# A minibinder against a bacterial KaiB domain-containing protein

The starting design is a 71-residue minibinder that lays two helices and their connecting loop against a bacterial KaiB domain-containing protein.

Target: MDETPRRTYVLRLYVTGTTARSVHAISNARRICDAHYTDDYELEVIDLYQHPEAAREHQIIAAPTLVKIMPGPIRRIIGDLSDEPRALEALGIVQRKSTNRTGKDD

Starting binder: SSEREKLIKEIKEMKEFLVDNKKMFDKLVKKDEKGEAKDLGWSMEDTRKAYDEFMAEFRKEIKKKEKELNS

Binder N21, M24, F25 and Y51 gather around target I61, while binder F54 nestles among the target's loops. Binder F58 and E61 meet target Y49, and binder W42 reaches target I78.

All structures and binding outcomes here are computed predictions, not measurements. Each variant changes the best binder so far, called the reference, and its changes carry forward only if it ranks higher.

## The central patch and its flanks

Q: Following W to I at position 42 and E to I at position 57, how does binding compare with the reference?

A: It is predicted to be comparable, so the reference stays. Binder I42 keeps the contact with target I78 and adds target R86, which loses its salt bridge to binder D46. Position 57 still only grazes target Y49.

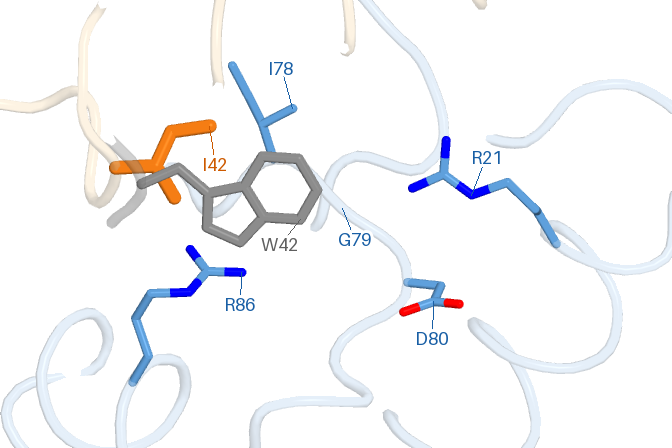
W to I at position 42, with the old side chain gray, the new one orange, and target residues including I78 and R86 blue. Each close-up shows one of several predicted models, with close polar atoms joined by dashes; the description keeps to bonds found in a majority of the models.

Q: Is the variant with N to Q at position 21 and E to Q at position 61 a better binder?

A: No, it is predicted to be poorer. The longer binder Q21 hydrogen-bonds to the backbone of target I60 instead of I61 and stops resting against I61, a plausible cost. Position 61 still meets target Y49.

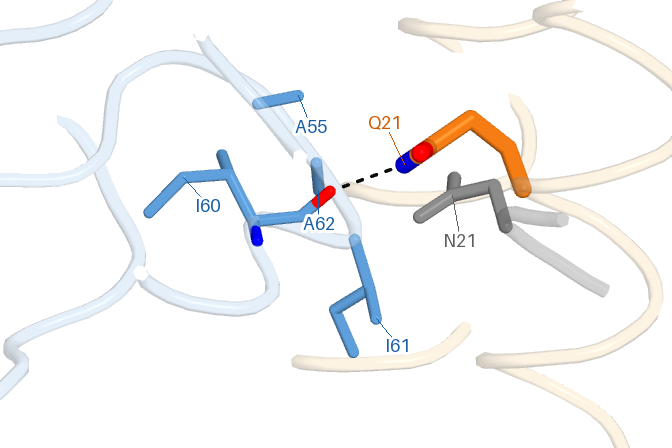
N to Q at position 21, beside target I60 and I61.

Q: Do D to E at position 20 and F to H at position 54 leave the target more firmly bound?

A: No, less firmly, by prediction. Binder E20 preserves the salt bridge to target R56. Binder H54 hydrogen-bonds to the backbone of target A63 but loses target T16, L48 and I61, suggesting that a polar bond cannot replace broad hydrophobic contact.

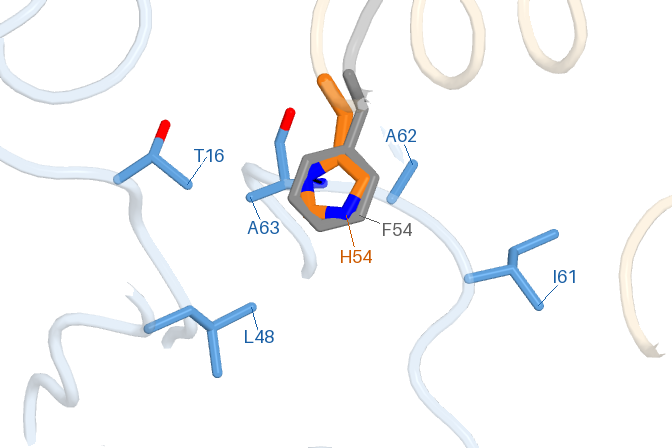
F to H at position 54, among target T16, L48, I61 and A63.

Q: Do Y to M at position 51 and E to M at position 57 strengthen or weaken the complex?

A: They weaken the modelled complex. Binder M57 moves against target Y49, but M51 only brushes target I61, where the tyrosine sits snugly. The salt bridge to target R56 also disappears.

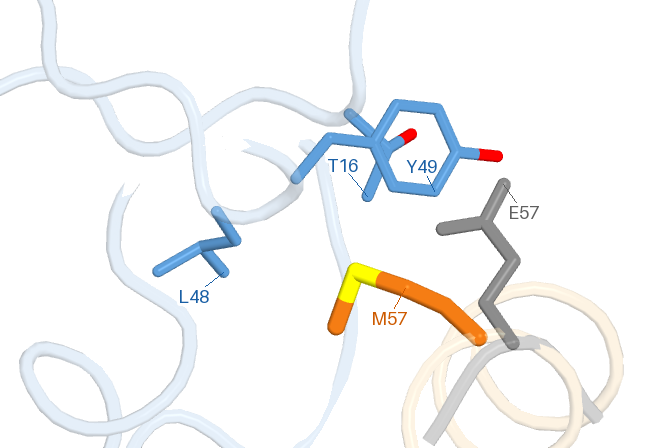
E to M at position 57 near target Y49, with the old binder overlaid on the new pose.

Q: After F to L at position 54 and F to S at position 58, how does binding compare?

A: It is predicted to be far worse. No reliable placement emerges, so the new contacts are unknown. The smaller side chains probably cannot replace the rings that cover target L48, Y49 and I61.

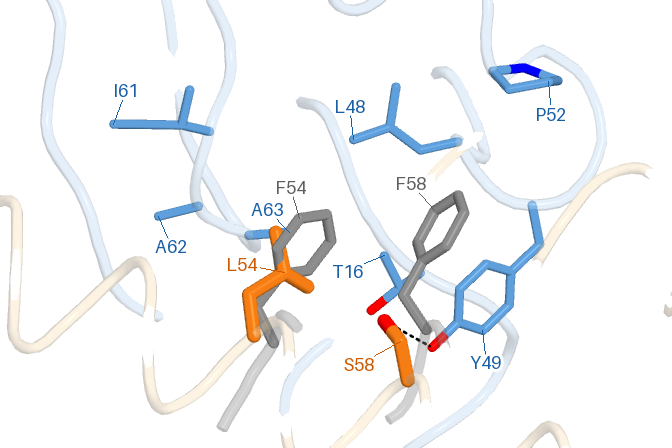
F to L at position 54 and F to S at position 58, near target L48, Y49 and I61.

Q: Do N to W at position 21 and A to Q at position 50 make a better binder?

A: No, a far poorer one is predicted, and its placement is uncertain. Tryptophan may be too bulky where asparagine bonds to the backbone of target I61, though glutamine near target A62 and I78 could also contribute.

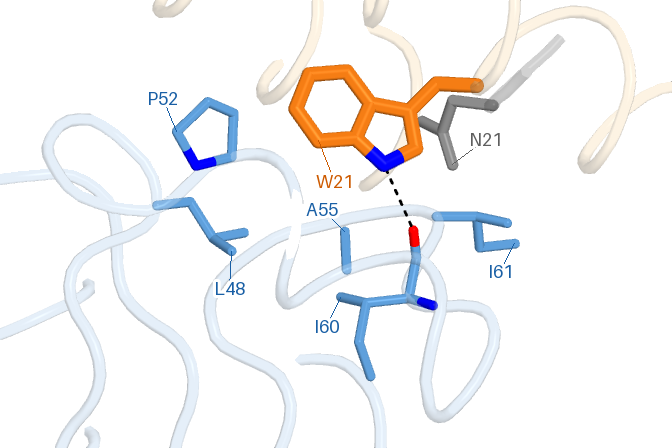
N to W at position 21, near target A55, I60 and I61.

Q: With W to I at position 42 and E to I at position 61, is the target held more firmly?

A: No, the computed hold is weaker. The isoleucines retain the contacts with target I78 and Y49, respectively, so these explain little. Elsewhere, binder F58 loses target L48.

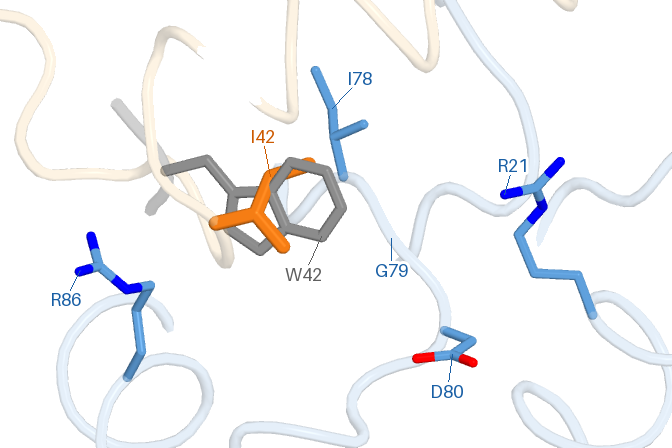
W to I at position 42, beside target I78 and G79.

Q: Is the complex stronger or weaker with W to Q at position 42 and F to Y at position 54?

A: Far weaker, by prediction. Binder Q42 gains a hydrogen bond to the backbone of target I78, but the binder shifts, and its Y54 keeps only target A62 and A63. The added hydroxyl may fit this largely nonpolar site poorly.

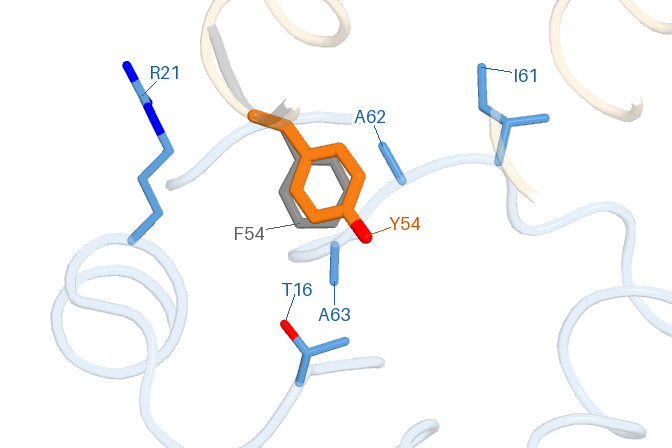
F to Y at position 54 near target A62 and A63, with the old binder overlaid on the new pose.

## The first helix and the edge at target Y49

Q: Following M to L at position 14 and N to Q at position 21, how does the binder fare?

A: Its predicted binding is far worse. Position 14 loses its faint touch on target Y49 and P52, and binder Q21 again trades target I61 for I60. The binder's loop gains backbone hydrogen bonds to target I78, but binder W42 leaves that residue.

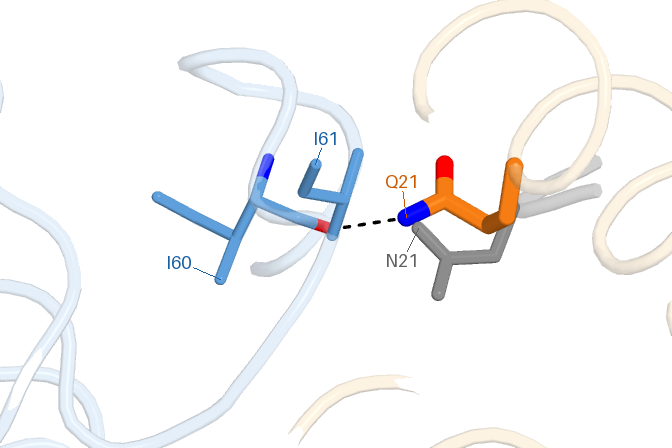
N to Q at position 21, with target I60 and I61.

Q: Is the variant with M to I at position 14 and M to Y at position 24 a better binder?

A: No, it is predicted to be far poorer. Binder Y24 retains target Q59 and I61, while binder I14 makes no lasting contact. Binder F17 loses target P52 and the salt bridge to target R86 breaks, though neither clearly explains so large a drop.

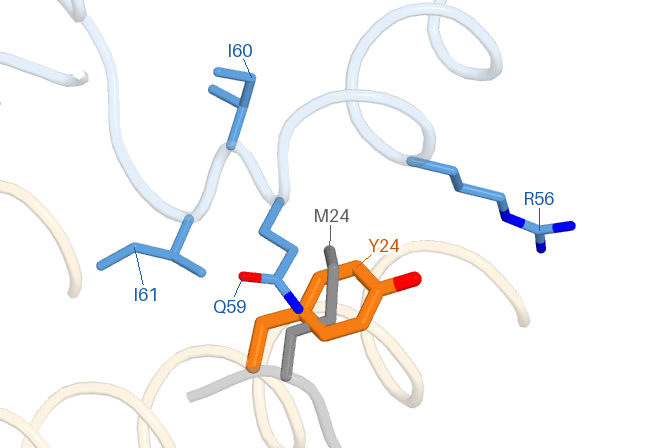
M to Y at position 24, beside target Q59 and I61.

Q: Do M to L at position 14 and E to Q at position 61 give a firmer hold?

A: No, a looser one is expected. Both new side chains lie against target Y49, while binder F25 loses target I61. The contacts offer no clear cause.

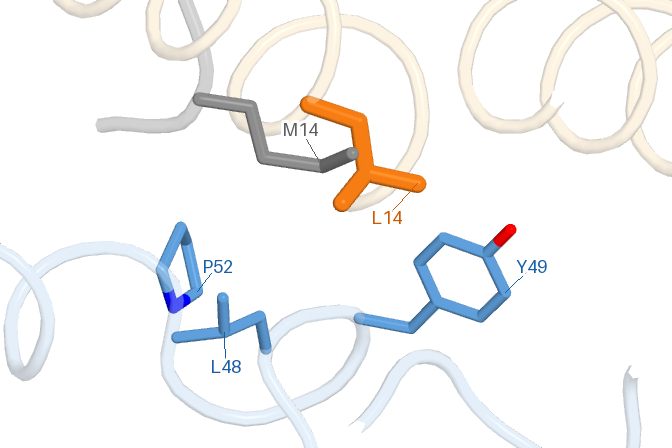
M to L at position 14, near target Y49 and P52.

Q: Do M to F at position 24 and E to Y at position 61 strengthen or weaken the complex?

A: They strengthen the modelled complex, and this variant becomes the reference. Binder Y61 meets target Y49 as glutamate does, but may offer a better, ring-against-ring fit. Binder F24 loses target Q59 and only skims target I61. Neither change can be credited alone.

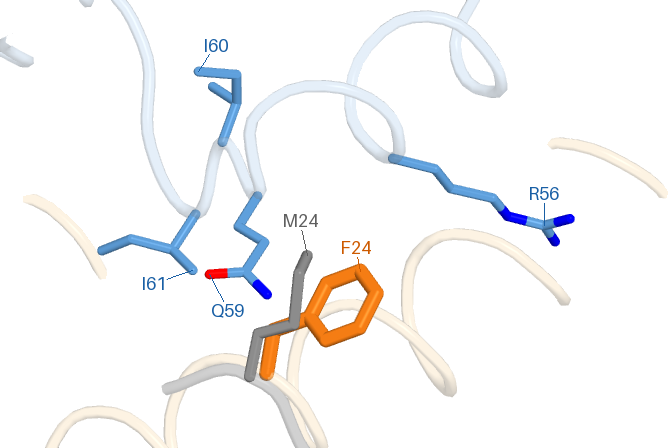
M to F at position 24, near target R56, Q59 and I61.

Q: After D to E at position 20 and Y to Q at position 61, how does binding compare with this reference?

A: It is predicted to be worse. The salt bridge to target R56 and the contact with target Y49 both persist. Glutamine may suit that ring less well than tyrosine does.

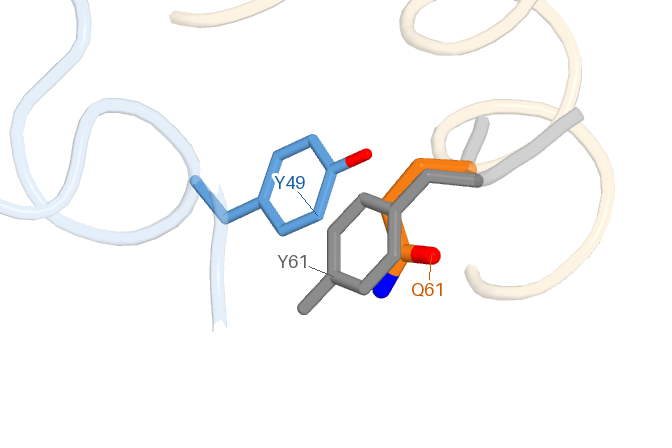
Y to Q at position 61, beside target Y49.

## The connecting loop and the helices beside it

Q: Do S to D at position 43 and Y to I at position 61 make a better binder?

A: No, a far poorer one, by prediction. Position 43 gains only a glancing contact with target R86. The isoleucine still meets target Y49, hinting that hydrophobicity alone cannot replace the ring.

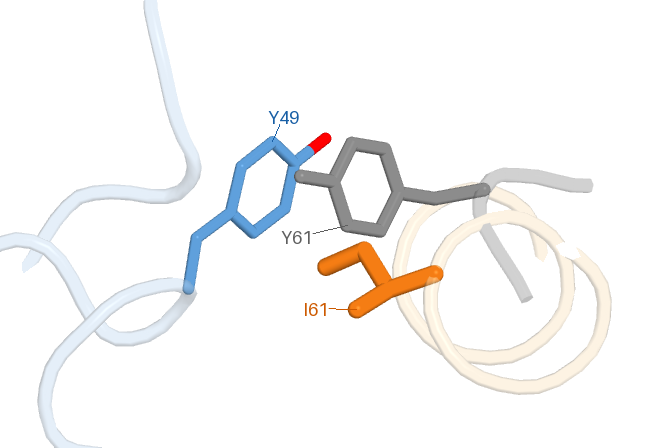
Y to I at position 61, beside target Y49.

Q: With Y to E at position 51 and Y to Q at position 61, is the target bound more firmly?

A: No, far less firmly in the prediction. The contacts with target I61 and Y49 remain, but both binder rings are gone. Placing a charge against the nonpolar target I61 is probably costly.

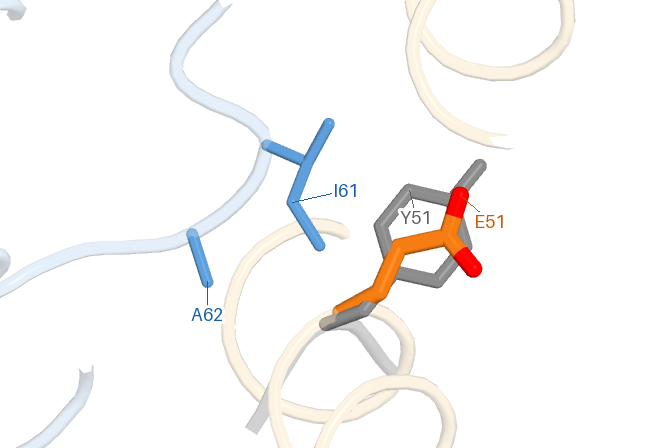
Y to E at position 51, beside target I61 and A62.

Q: Is the complex stronger or weaker with W to N at position 42 and A to F at position 50?

A: Far stronger, by prediction, and both changes join the reference. Binder F50 covers target I78 and G79, a surface alanine scarcely reaches. Binder N42 gives up target G79 but keeps the hydrogen bond to the backbone of target I78 that W42 makes in the preceding reference. Binder L40 now meets target I78, and binder G41 bonds backbone to backbone with target R76. The smaller asparagine may make room for both ring and loop.

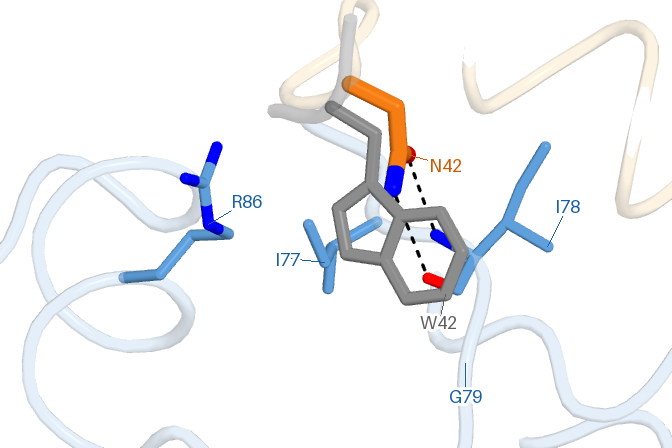
W to N at position 42, beside target I77, I78 and G79.

Q: Following E to F at position 13 and Y to E at position 61, how does binding compare?

A: It is predicted to be far worse. Binder F13 removes a like-charge pairing with target E53 and meets target P52, while binder E61 still touches target Y49. Losing the tyrosine is a plausible cause, though the effects are not separated.

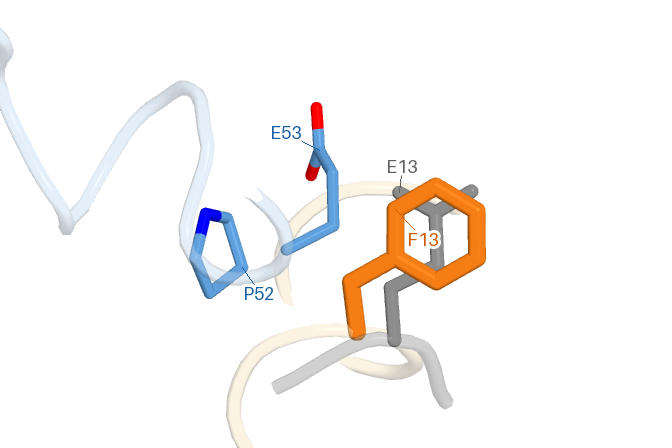
E to F at position 13, near target P52 and E53.

## The whole interface

The best design is predicted to bind far better than the start, with a confidently modelled interface. It carries M to F at position 24, W to N at position 42, A to F at position 50 and E to Y at position 61.

Final binder: SSEREKLIKEIKEMKEFLVDNKKFFDKLVKKDEKGEAKDLGNSMEDTRKFYDEFMAEFRKYIKKKEKELNS

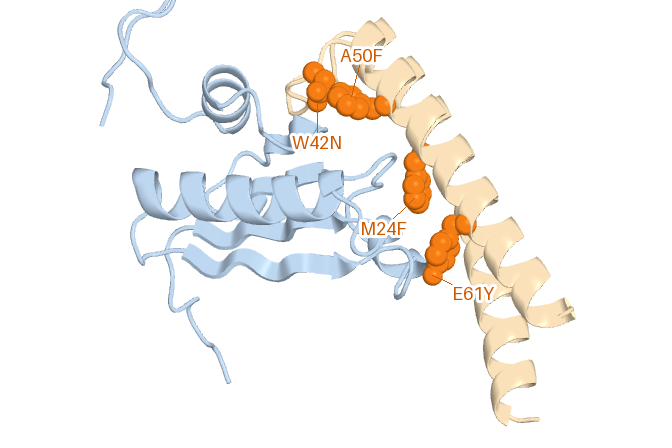
The final complex, with the target pale blue, the binder pale orange and side chains that differ from the start as orange spheres.

The predictions favor an aromatic face on the binder's second helix: F50 on target I78 and G79, Y51 on target I61, F54 among target T16, L48 and I61 to A63, and F58 and Y61 on target Y49. On the first helix, they favor a compact N21 beside target I61 and an acidic D20 opposite target R56. Binder F24 lies against target A55, R56 and Q59 in the final model. In the loop, they favor a small, polar N42 alongside F50, with hydrogen bonds to the target's strand.

Because changes come in pairs, individual preferences remain inferences. The predictions disfavor smaller or more polar residues at binder position 54, larger ones at 21, replacing methionine at 14, and removing the rings at 51, 58 or 61.